# Designing a minibinder for RNA polymerase sigma-E factor

The target is RNA polymerase sigma-E factor from Streptosporangiales.

Target sequence: MAAVLSLYQRQHAGLVRMAVLLVGDEATAEDVVHDVFVRMQDKAPRLEDEGKLLAYVRAAVLNGCRMALRRRKVMWLHAEPHQPPVWSAESAVILSEERREVMRALQKLPRRQCEALVLRYYMDLSDEEISQAMGIRPGTVRSTMVRALTALSRELGERA

Starting binder: GLEELERRLEAVVRRVIEDPDVDVRAAAEEVRRLVEGFRREERRGPSDVLDETIIFLAEAYLLLLDYIMLGGSLSDLQRRVEREYRRYLRRIRR

Folding the sequences together gives this model.
Amino acid sequence: MAAVLSLYQRQHAGLVRMAVLLVGDEATAEDVVHDVFVRMQDKAPRLEDEGKLLAYVRAAVLNGCRMALRRRKVMWLHAEPHQPPVWSAESAVILSEERREVMRALQKLPRRQCEALVLRYYMDLSDEEISQAMGIRPGTVRSTMVRALTALSRELGERA
Amino acid sequence: GLEELERRLEAVVRRVIEDPDVDVRAAAEEVRRLVEGFRREERRGPSDVLDETIIFLAEAYLLLLDYIMLGGSLSDLQRRVEREYRRYLRRIRR
Repeated sequence: MAAVLSLYQRQHAGLVRMAVLLVGDEATAEDVVHDVFVRMQDKAPRLEDEGKLLAYVRAAVLNGCRMALRRRKVMWLHAEPHQPPVWSAESAVILSEERREVMRALQKLPRRQCEALVLRYYMDLSDEEISQAMGIRPGTVRSTMVRALTALSRELGERA
Repeated sequence: GLEELERRLEAVVRRVIEDPDVDVRAAAEEVRRLVEGFRREERRGPSDVLDETIIFLAEAYLLLLDYIMLGGSLSDLQRRVEREYRRYLRRIRR
């Protein structure tokens, strides 16, 4: 329990940042991270090493983000016109156009490509850490990264 | 042409890595324009060097935007960009 609380205090902001970039919505991102930590308190993993605990939590947050996106897609398909939540109301309006365009570009990429870019470049994770978080082989990390950067370059080039 | 794009790439990368007063937003916009330019050259004549260059610029763009969007240490940004630039240079040297 003390290890989970300590991790929360040190890593919460970074985990929310990761989640925001993945789901495009601060409220959803905070809910995902909060839920992961609540479940951790209820079912503390047997991970004495803080590094292993952090890897577990990153994977759980990533999975929570995937589930949140699936629920959003299902709601969209079955409901009257529904706009997805926008990045925080007043903060999103104040943000530069470049920042908003990048968030939109990331959200246009296939999910796994977006995940790879966020984990590598915004979270500075190694190939092995990305492999663990995404549940893919290390060799697949490299090819996924190349495809993701290629797709991003197309999005950036089209905005000229 | 290609020589001008290469000069601009080196210039923006040097500014990011070395200038403690770098305008990170301006650098990100220049990197974005460089991606467009290098993609245009790639369509005219694809090459592994052009592919690696475009990939590096996309990487640099993401690092610059992480700093703009979420803040952090400028020195951390500079180290990360320099690391990827050196890796890129090694990849294009044969």

All structures and binding verdicts here come from calculation, not from experiment.

Trial 1. In the starting binder, the first incumbent, Y61 rests against target L156. Can leucine do the same job in Y61L? Prediction: The mutation is disfavored by the calculation. No reliable bound arrangement emerges, so contacts cannot explain the result, though leucine may fill the space less well than the ring.

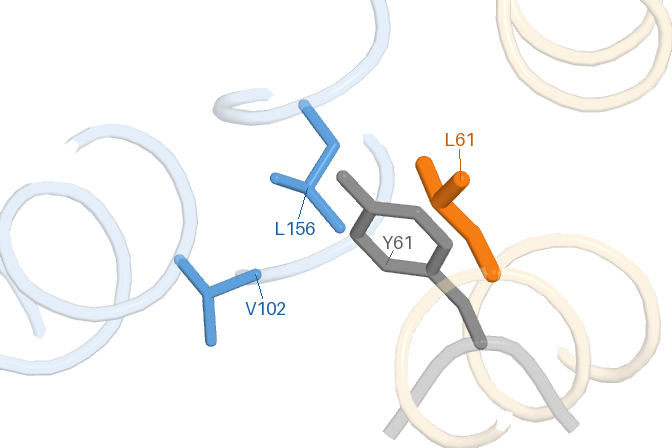
Y61L near target V102 and L156, with the old side chain gray, the new one orange and target residues blue. Throughout, dashed lines are the polar contacts of just the one model drawn; some don't hold up in repeat predictions, and the text doesn't count them.

Trial 2. Binder L62 nestles among target L117, Y121, Y122 and L152, while binder I68 only grazes target R99. What does L62T/I68V do? Prediction: Predicted affinity decreases. The binder's placement becomes uncertain. A small polar threonine probably suits that hydrophobic cluster poorly, but the two mutations are not separated.

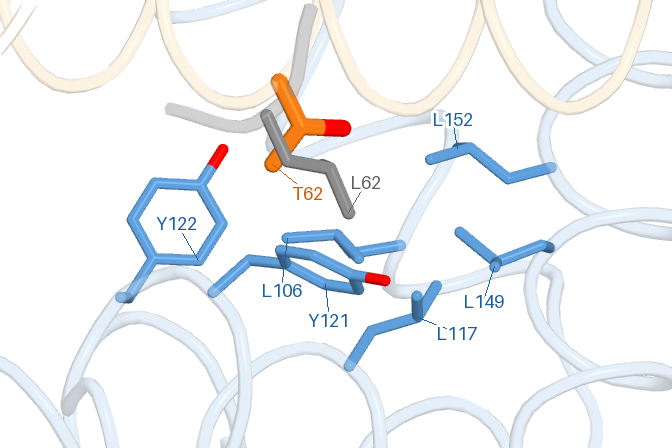
L62T among target L117, Y121, Y122 and L152.

Trial 3. A58V/L62A enlarges the alanine touching target L149 and shortens the leucine in the same hydrophobic cluster. How does this shift of bulk fare? Prediction: The pair is predicted to be damaging. No dependable complex is modelled; a cavity at binder position 62 and crowding at 58 are both possible causes.

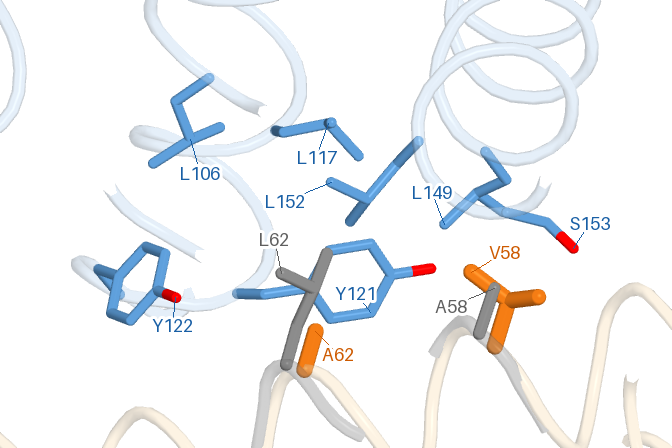
A58V/L62A with target Y121, Y122, L149 and L152.

Trial 4. Binder Y61 touches target L156, and binder R80 hydrogen-bonds to the backbone of target Y121. What follows from Y61V/R80Y? Prediction: The calculation disfavors it, and the starting binder remains the incumbent. There is no trustworthy pose to inspect, and losing either original contact could be responsible.

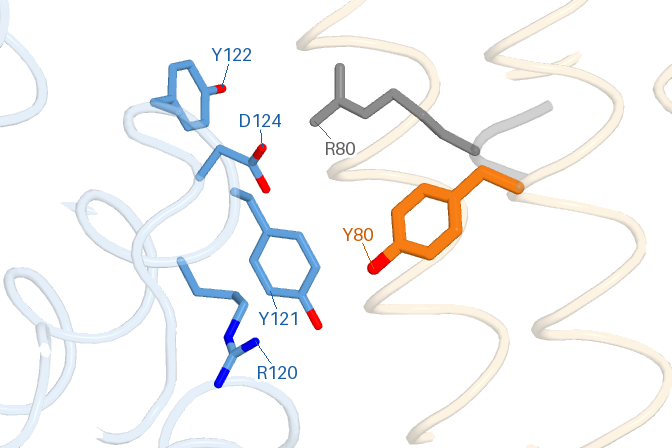
R80Y near target R120, Y121, Y122 and D124.

Trial 5. Binder E36 lies against G157 and A160 at the end of the target chain. What happens when E36R reverses its charge? Prediction: Predicted affinity increases greatly, and this becomes the incumbent. R36 still touches target G157 and hydrogen-bonds to the backbone of target R159. Arginine can donate a hydrogen bond to an exposed carbonyl, which glutamate cannot, and that may explain the gain.

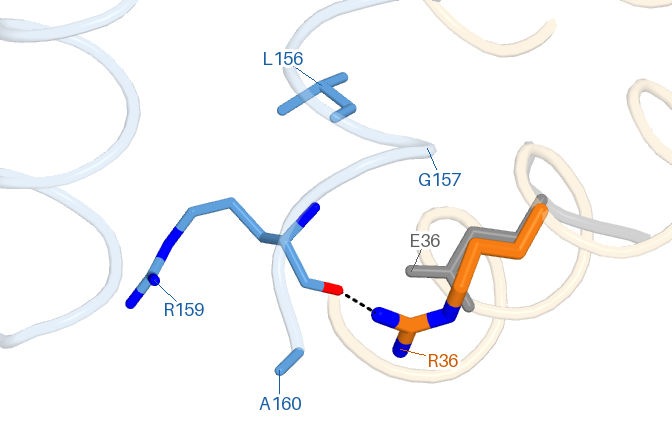
E36R beside target G157, R159 and A160.

Trial 6. Binder L70 leans on target R17. How does an aromatic ring fare there in L70F? Prediction: It is predicted to be advantageous and is carried forward. F70 retains target R17 and also reaches target L21 and Y122. The broader ring probably covers more nonpolar surface than leucine can.

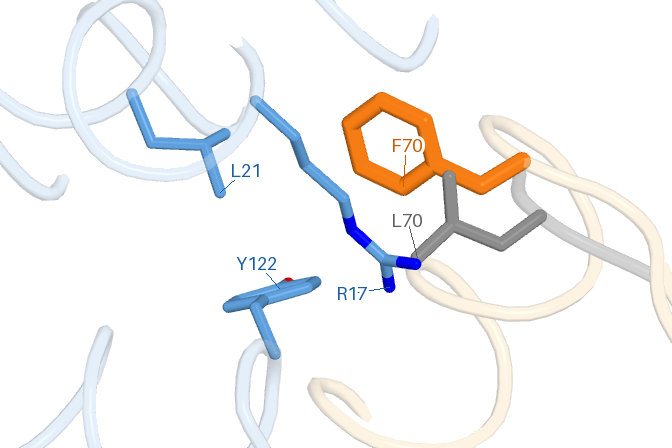
L70F with target R17, L21 and Y122.

Trial 7. Binder A58 contacts target L149. Is there room for the branched side chain of A58T? Prediction: It is predicted to be tolerated, and the incumbent stays. T58 adds contacts with target L152 and S153, while binder V35 loses target L156, so gain and loss may cancel.

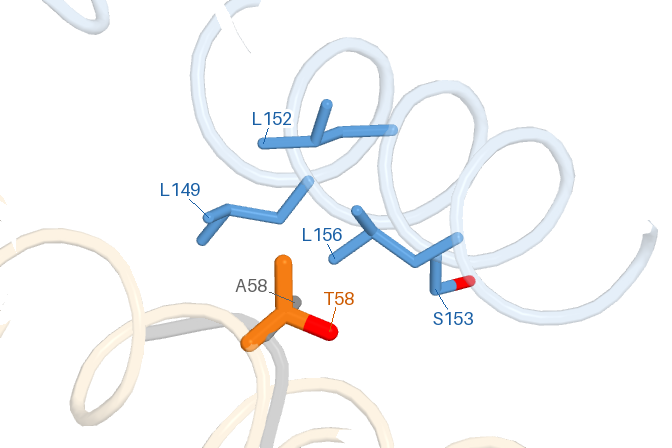
A58T near target L149, L152, S153 and L156.

Trial 8. Binder R36 touches target G157 and bonds to the target R159 backbone; binder M69 lies across target R99, V102 and Y122. What comes of R36E/M69N? Prediction: Predicted affinity decreases. E36 lacks the backbone bond. N69 hydrogen-bonds with target S96 and R99 but leaves V102 and Y122. Undoing trial 5 probably contributes, so the effect of asparagine alone is unclear.

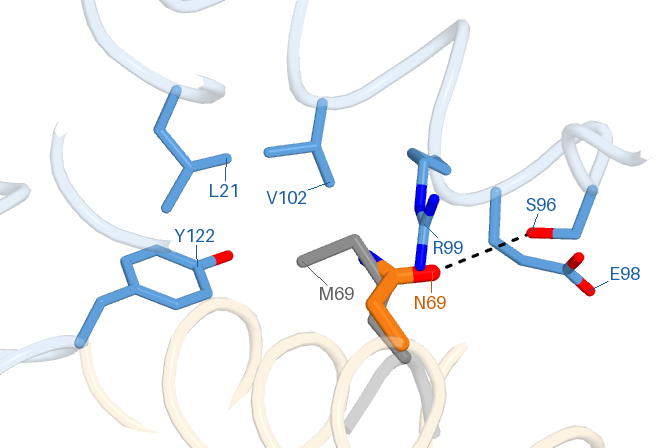
M69N among target S96, R99, V102 and Y122.

Trial 9. Y61H places a smaller, more polar ring where tyrosine meets target L156. Does the kind of ring matter? Prediction: Histidine is disfavored by the calculation. It still touches target L156, so the contacts offer no clear explanation. Together with Y61L, this suggests that tyrosine's size and shape matter.

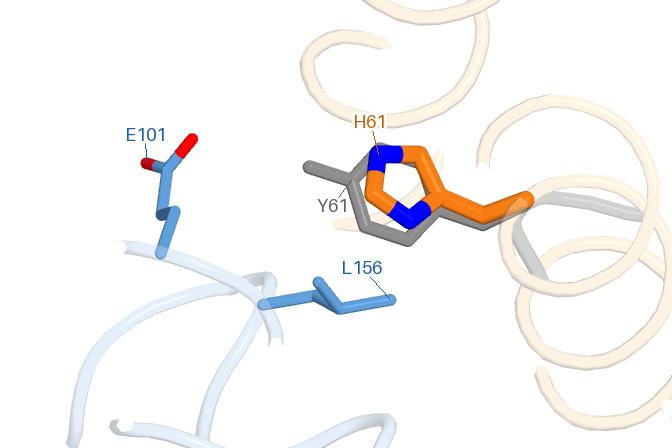
Y61H near target E101 and L156.

Trial 10. Binder R32 forms a salt bridge with target E101 and sits near the like charge of target R159; binder V35 touches target S153 and L156. How does R32S/V35L compare? Prediction: It is predicted to be severely damaging. S32 makes no lasting contact, and L35 keeps only target S153. Elsewhere, binder M69 loses target Y122, while binder R80 gains packing against target D124. Losing both the salt bridge and the L156 contact may be the cause, but neither mutation is isolated.

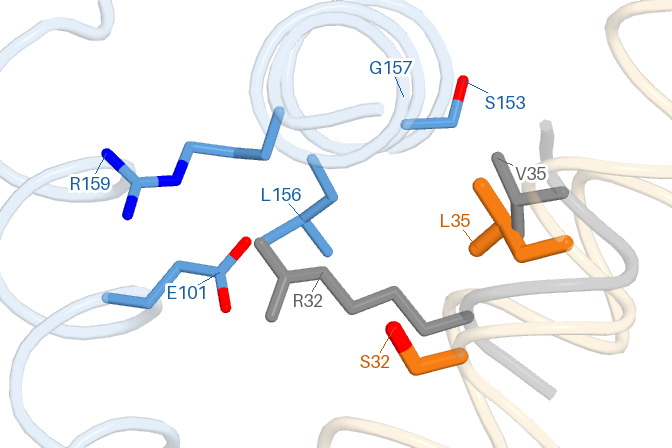
R32S/V35L with target E101, S153, L156 and R159.

Trial 11. Binder L63 sits against target Y121. Does moving its branch point with L63I make a difference? Prediction: Predicted affinity is essentially unchanged, and leucine stays. I63 meets the same tyrosine, suggesting that either hydrophobic shape serves.

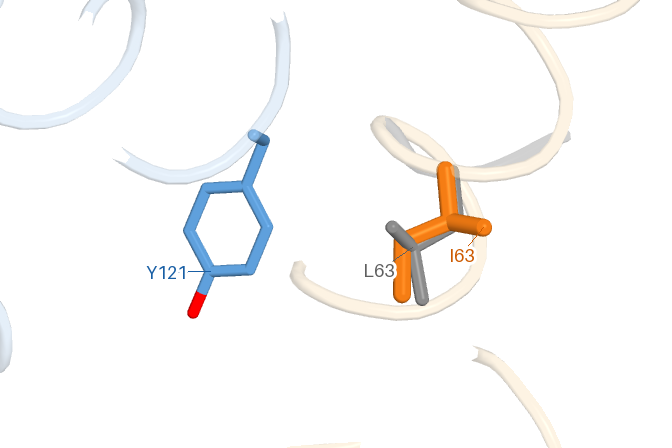
L63I beside target Y121.

Trial 12. R32K keeps a positive charge on the binder residue that pairs with target E101. Is lysine equivalent? Prediction: The swap is predicted to be tolerated, without displacing the incumbent. K32 gives up the salt bridge, avoids the like charge of target R159 and settles against target L156. These effects may balance.

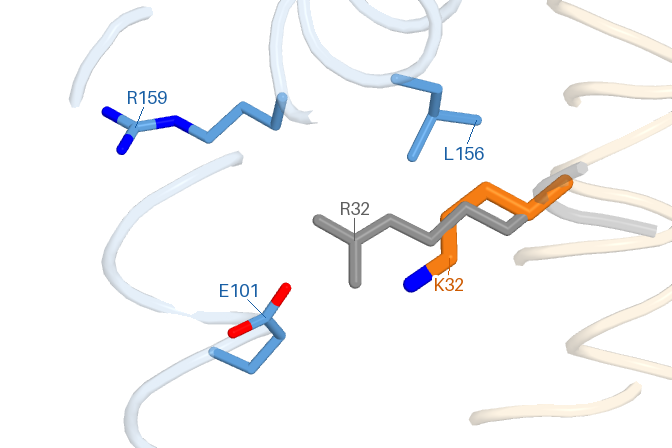
R32K near target E101, L156 and R159.

Trial 13. Binder I55 touches target L149, while binder E59 touches target L149 and Y121 and hydrogen-bonds to the latter. What is the effect of I55R/E59G? Prediction: The pair is favored by the calculation and joins the incumbent. R55 spans target V146 and L149, whereas G59 hardly reaches the target. Binder A58 shifts from target L149 to L152 and S153, and binder E84 now meets target Y121. Arginine's reach, the room left by glycine, or both may improve the fit.

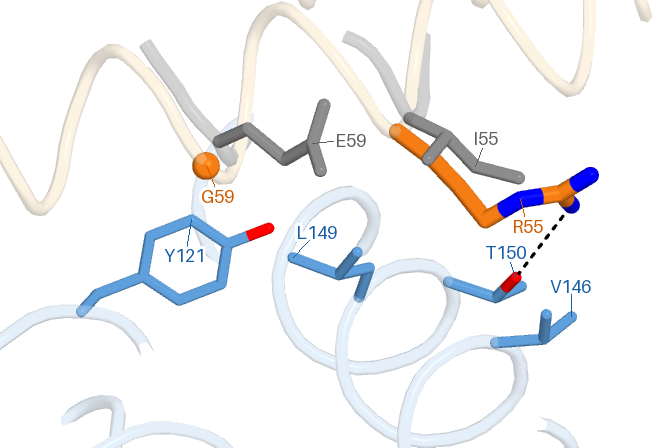
I55R/E59G with target Y121, V146, L149 and T150.

Trial 14. Binder R32 still pairs with target E101. What if R32L removes the charge altogether? Prediction: Predicted affinity holds about level, and arginine is retained. L32 lies against target L156, and binder R36 gains a hydrogen bond to that residue's backbone. As with lysine, new contacts seem to make up for the salt bridge.

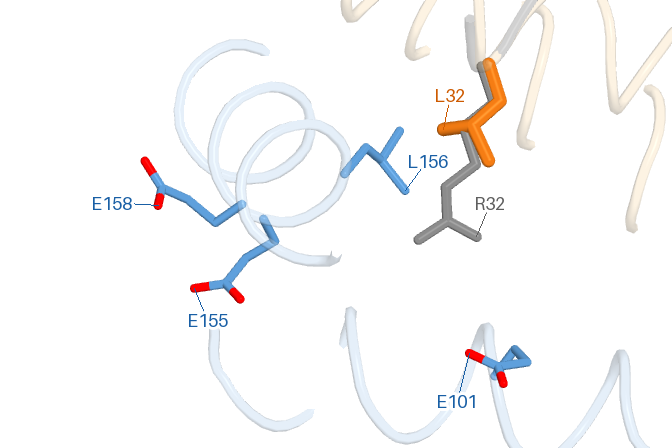
R32L near target E101 and L156.

Trial 15. Binder R39 touches target S153 and R154, bringing positive charges close together. How does the neutral side chain of R39L fare? Prediction: It is predicted to be tolerated, leaving the incumbent in place. L39 touches only target R154. Any relief from repulsion may be offset by the lost S153 contact.

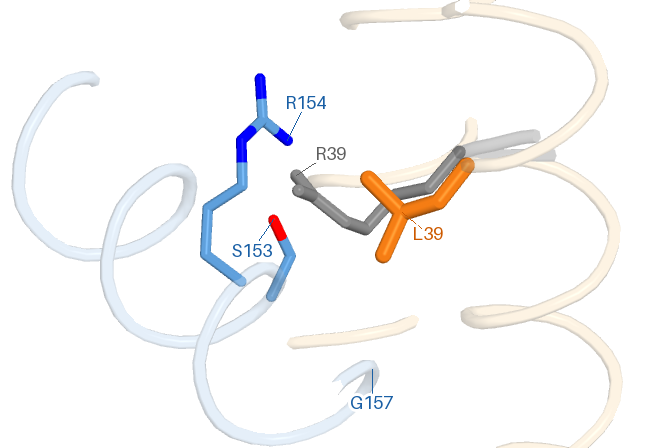
R39L beside target S153, R154 and G157.

Trial 16. Binder Y61 contacts target L156, and binder L62 occupies the cluster of target L117, Y121, Y122 and L152. What does Y61R/L62F bring? Prediction: The calculation disfavors it. R61 keeps target L156 and pairs with target E101, while F62 additionally reaches target V102 and L106. However, position 62 loses a backbone hydrogen bond with target Y122, binder F70 loses contact with that tyrosine, and binder R32 loses its salt bridge. The new contacts may come at the expense of better ones.

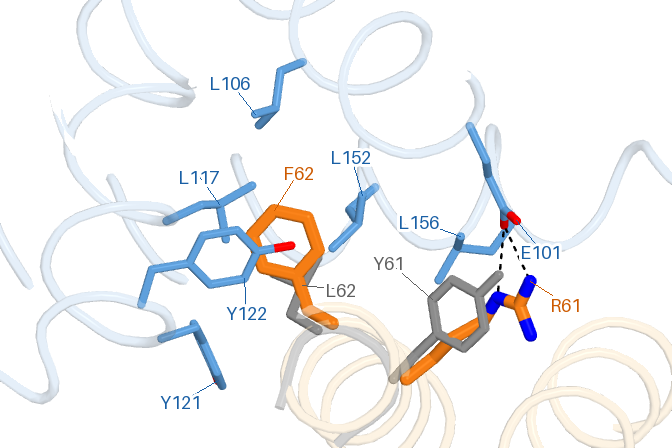
Y61R/L62F among target E101, L106, Y122 and L156.

Trial 17. Binder G59 only brushes target Y121 and L149. Does adding a small side chain with G59S matter? Prediction: Predicted affinity stays about the same, and glycine remains. S59 packs against both residues, but binder A58 loses target L152 and S153, apparently an even trade.

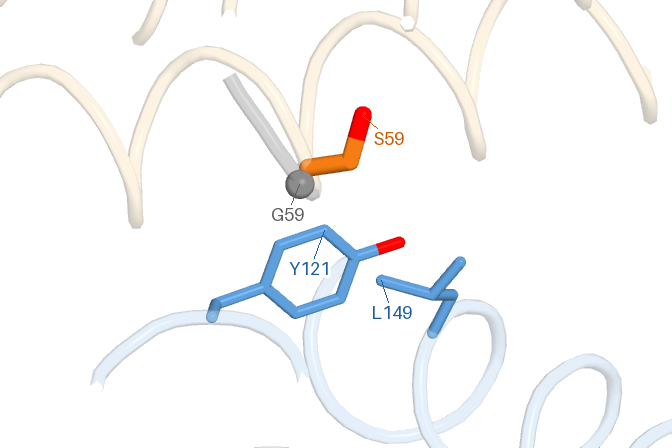
G59S with target Y121 and L149.

The best design overall carries E36R/I55R/E59G/L70F. The calculation strongly favors it over the start and models its interface with confidence.

Final binder: GLEELERRLEAVVRRVIEDPDVDVRAAAEEVRRLVRGFRREERRGPSDVLDETIRFLAGAYLLLLDYIMFGGSLSDLQRRVEREYRRYLRRIRR

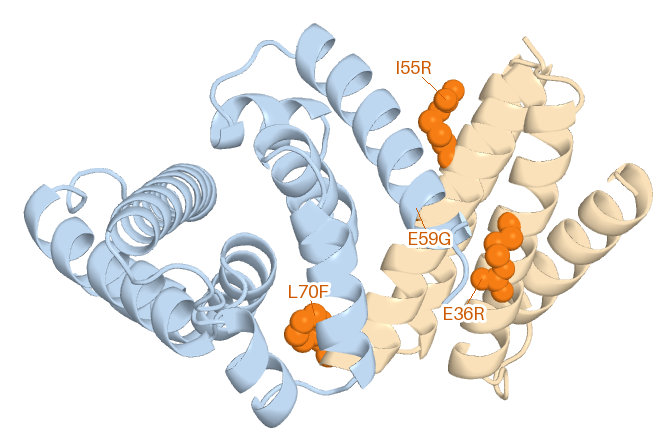
The final complex, with the target pale blue, the binder pale orange and side chains that differ from the start as orange spheres.

For this target, the predictions favor a largely hydrophobic face on the binder's third helix: leucine at 62 among target L117, Y121, Y122 and L152, tyrosine at 61 against target L156, and phenylalanine at 70 against target R17 and Y122. Binder M69 covers target R99 and V102, and binder position 63 accepts leucine or isoleucine. Near target L149, binder R55 and G59 are favored as a pair, with serine also acceptable at 59.

Around that face, the calculation strongly prefers arginine to glutamate at binder position 36, beside the target's chain end. Binder position 32 accepts arginine reaching target E101, or lysine or leucine reaching target L156. The model also pairs binder D66 with target R17, binder R25 with target E98, and binder R80 and R83 with target D124, though no trial isolates these salt bridges.

The predictions argue against replacing binder Y61 with leucine or histidine. They also caution against resizing binder L62 and especially against combining serine at 32 with leucine at 35, although those warnings rest on paired mutations. Extra contacts alone do not ensure higher predicted affinity, particularly when they displace existing ones.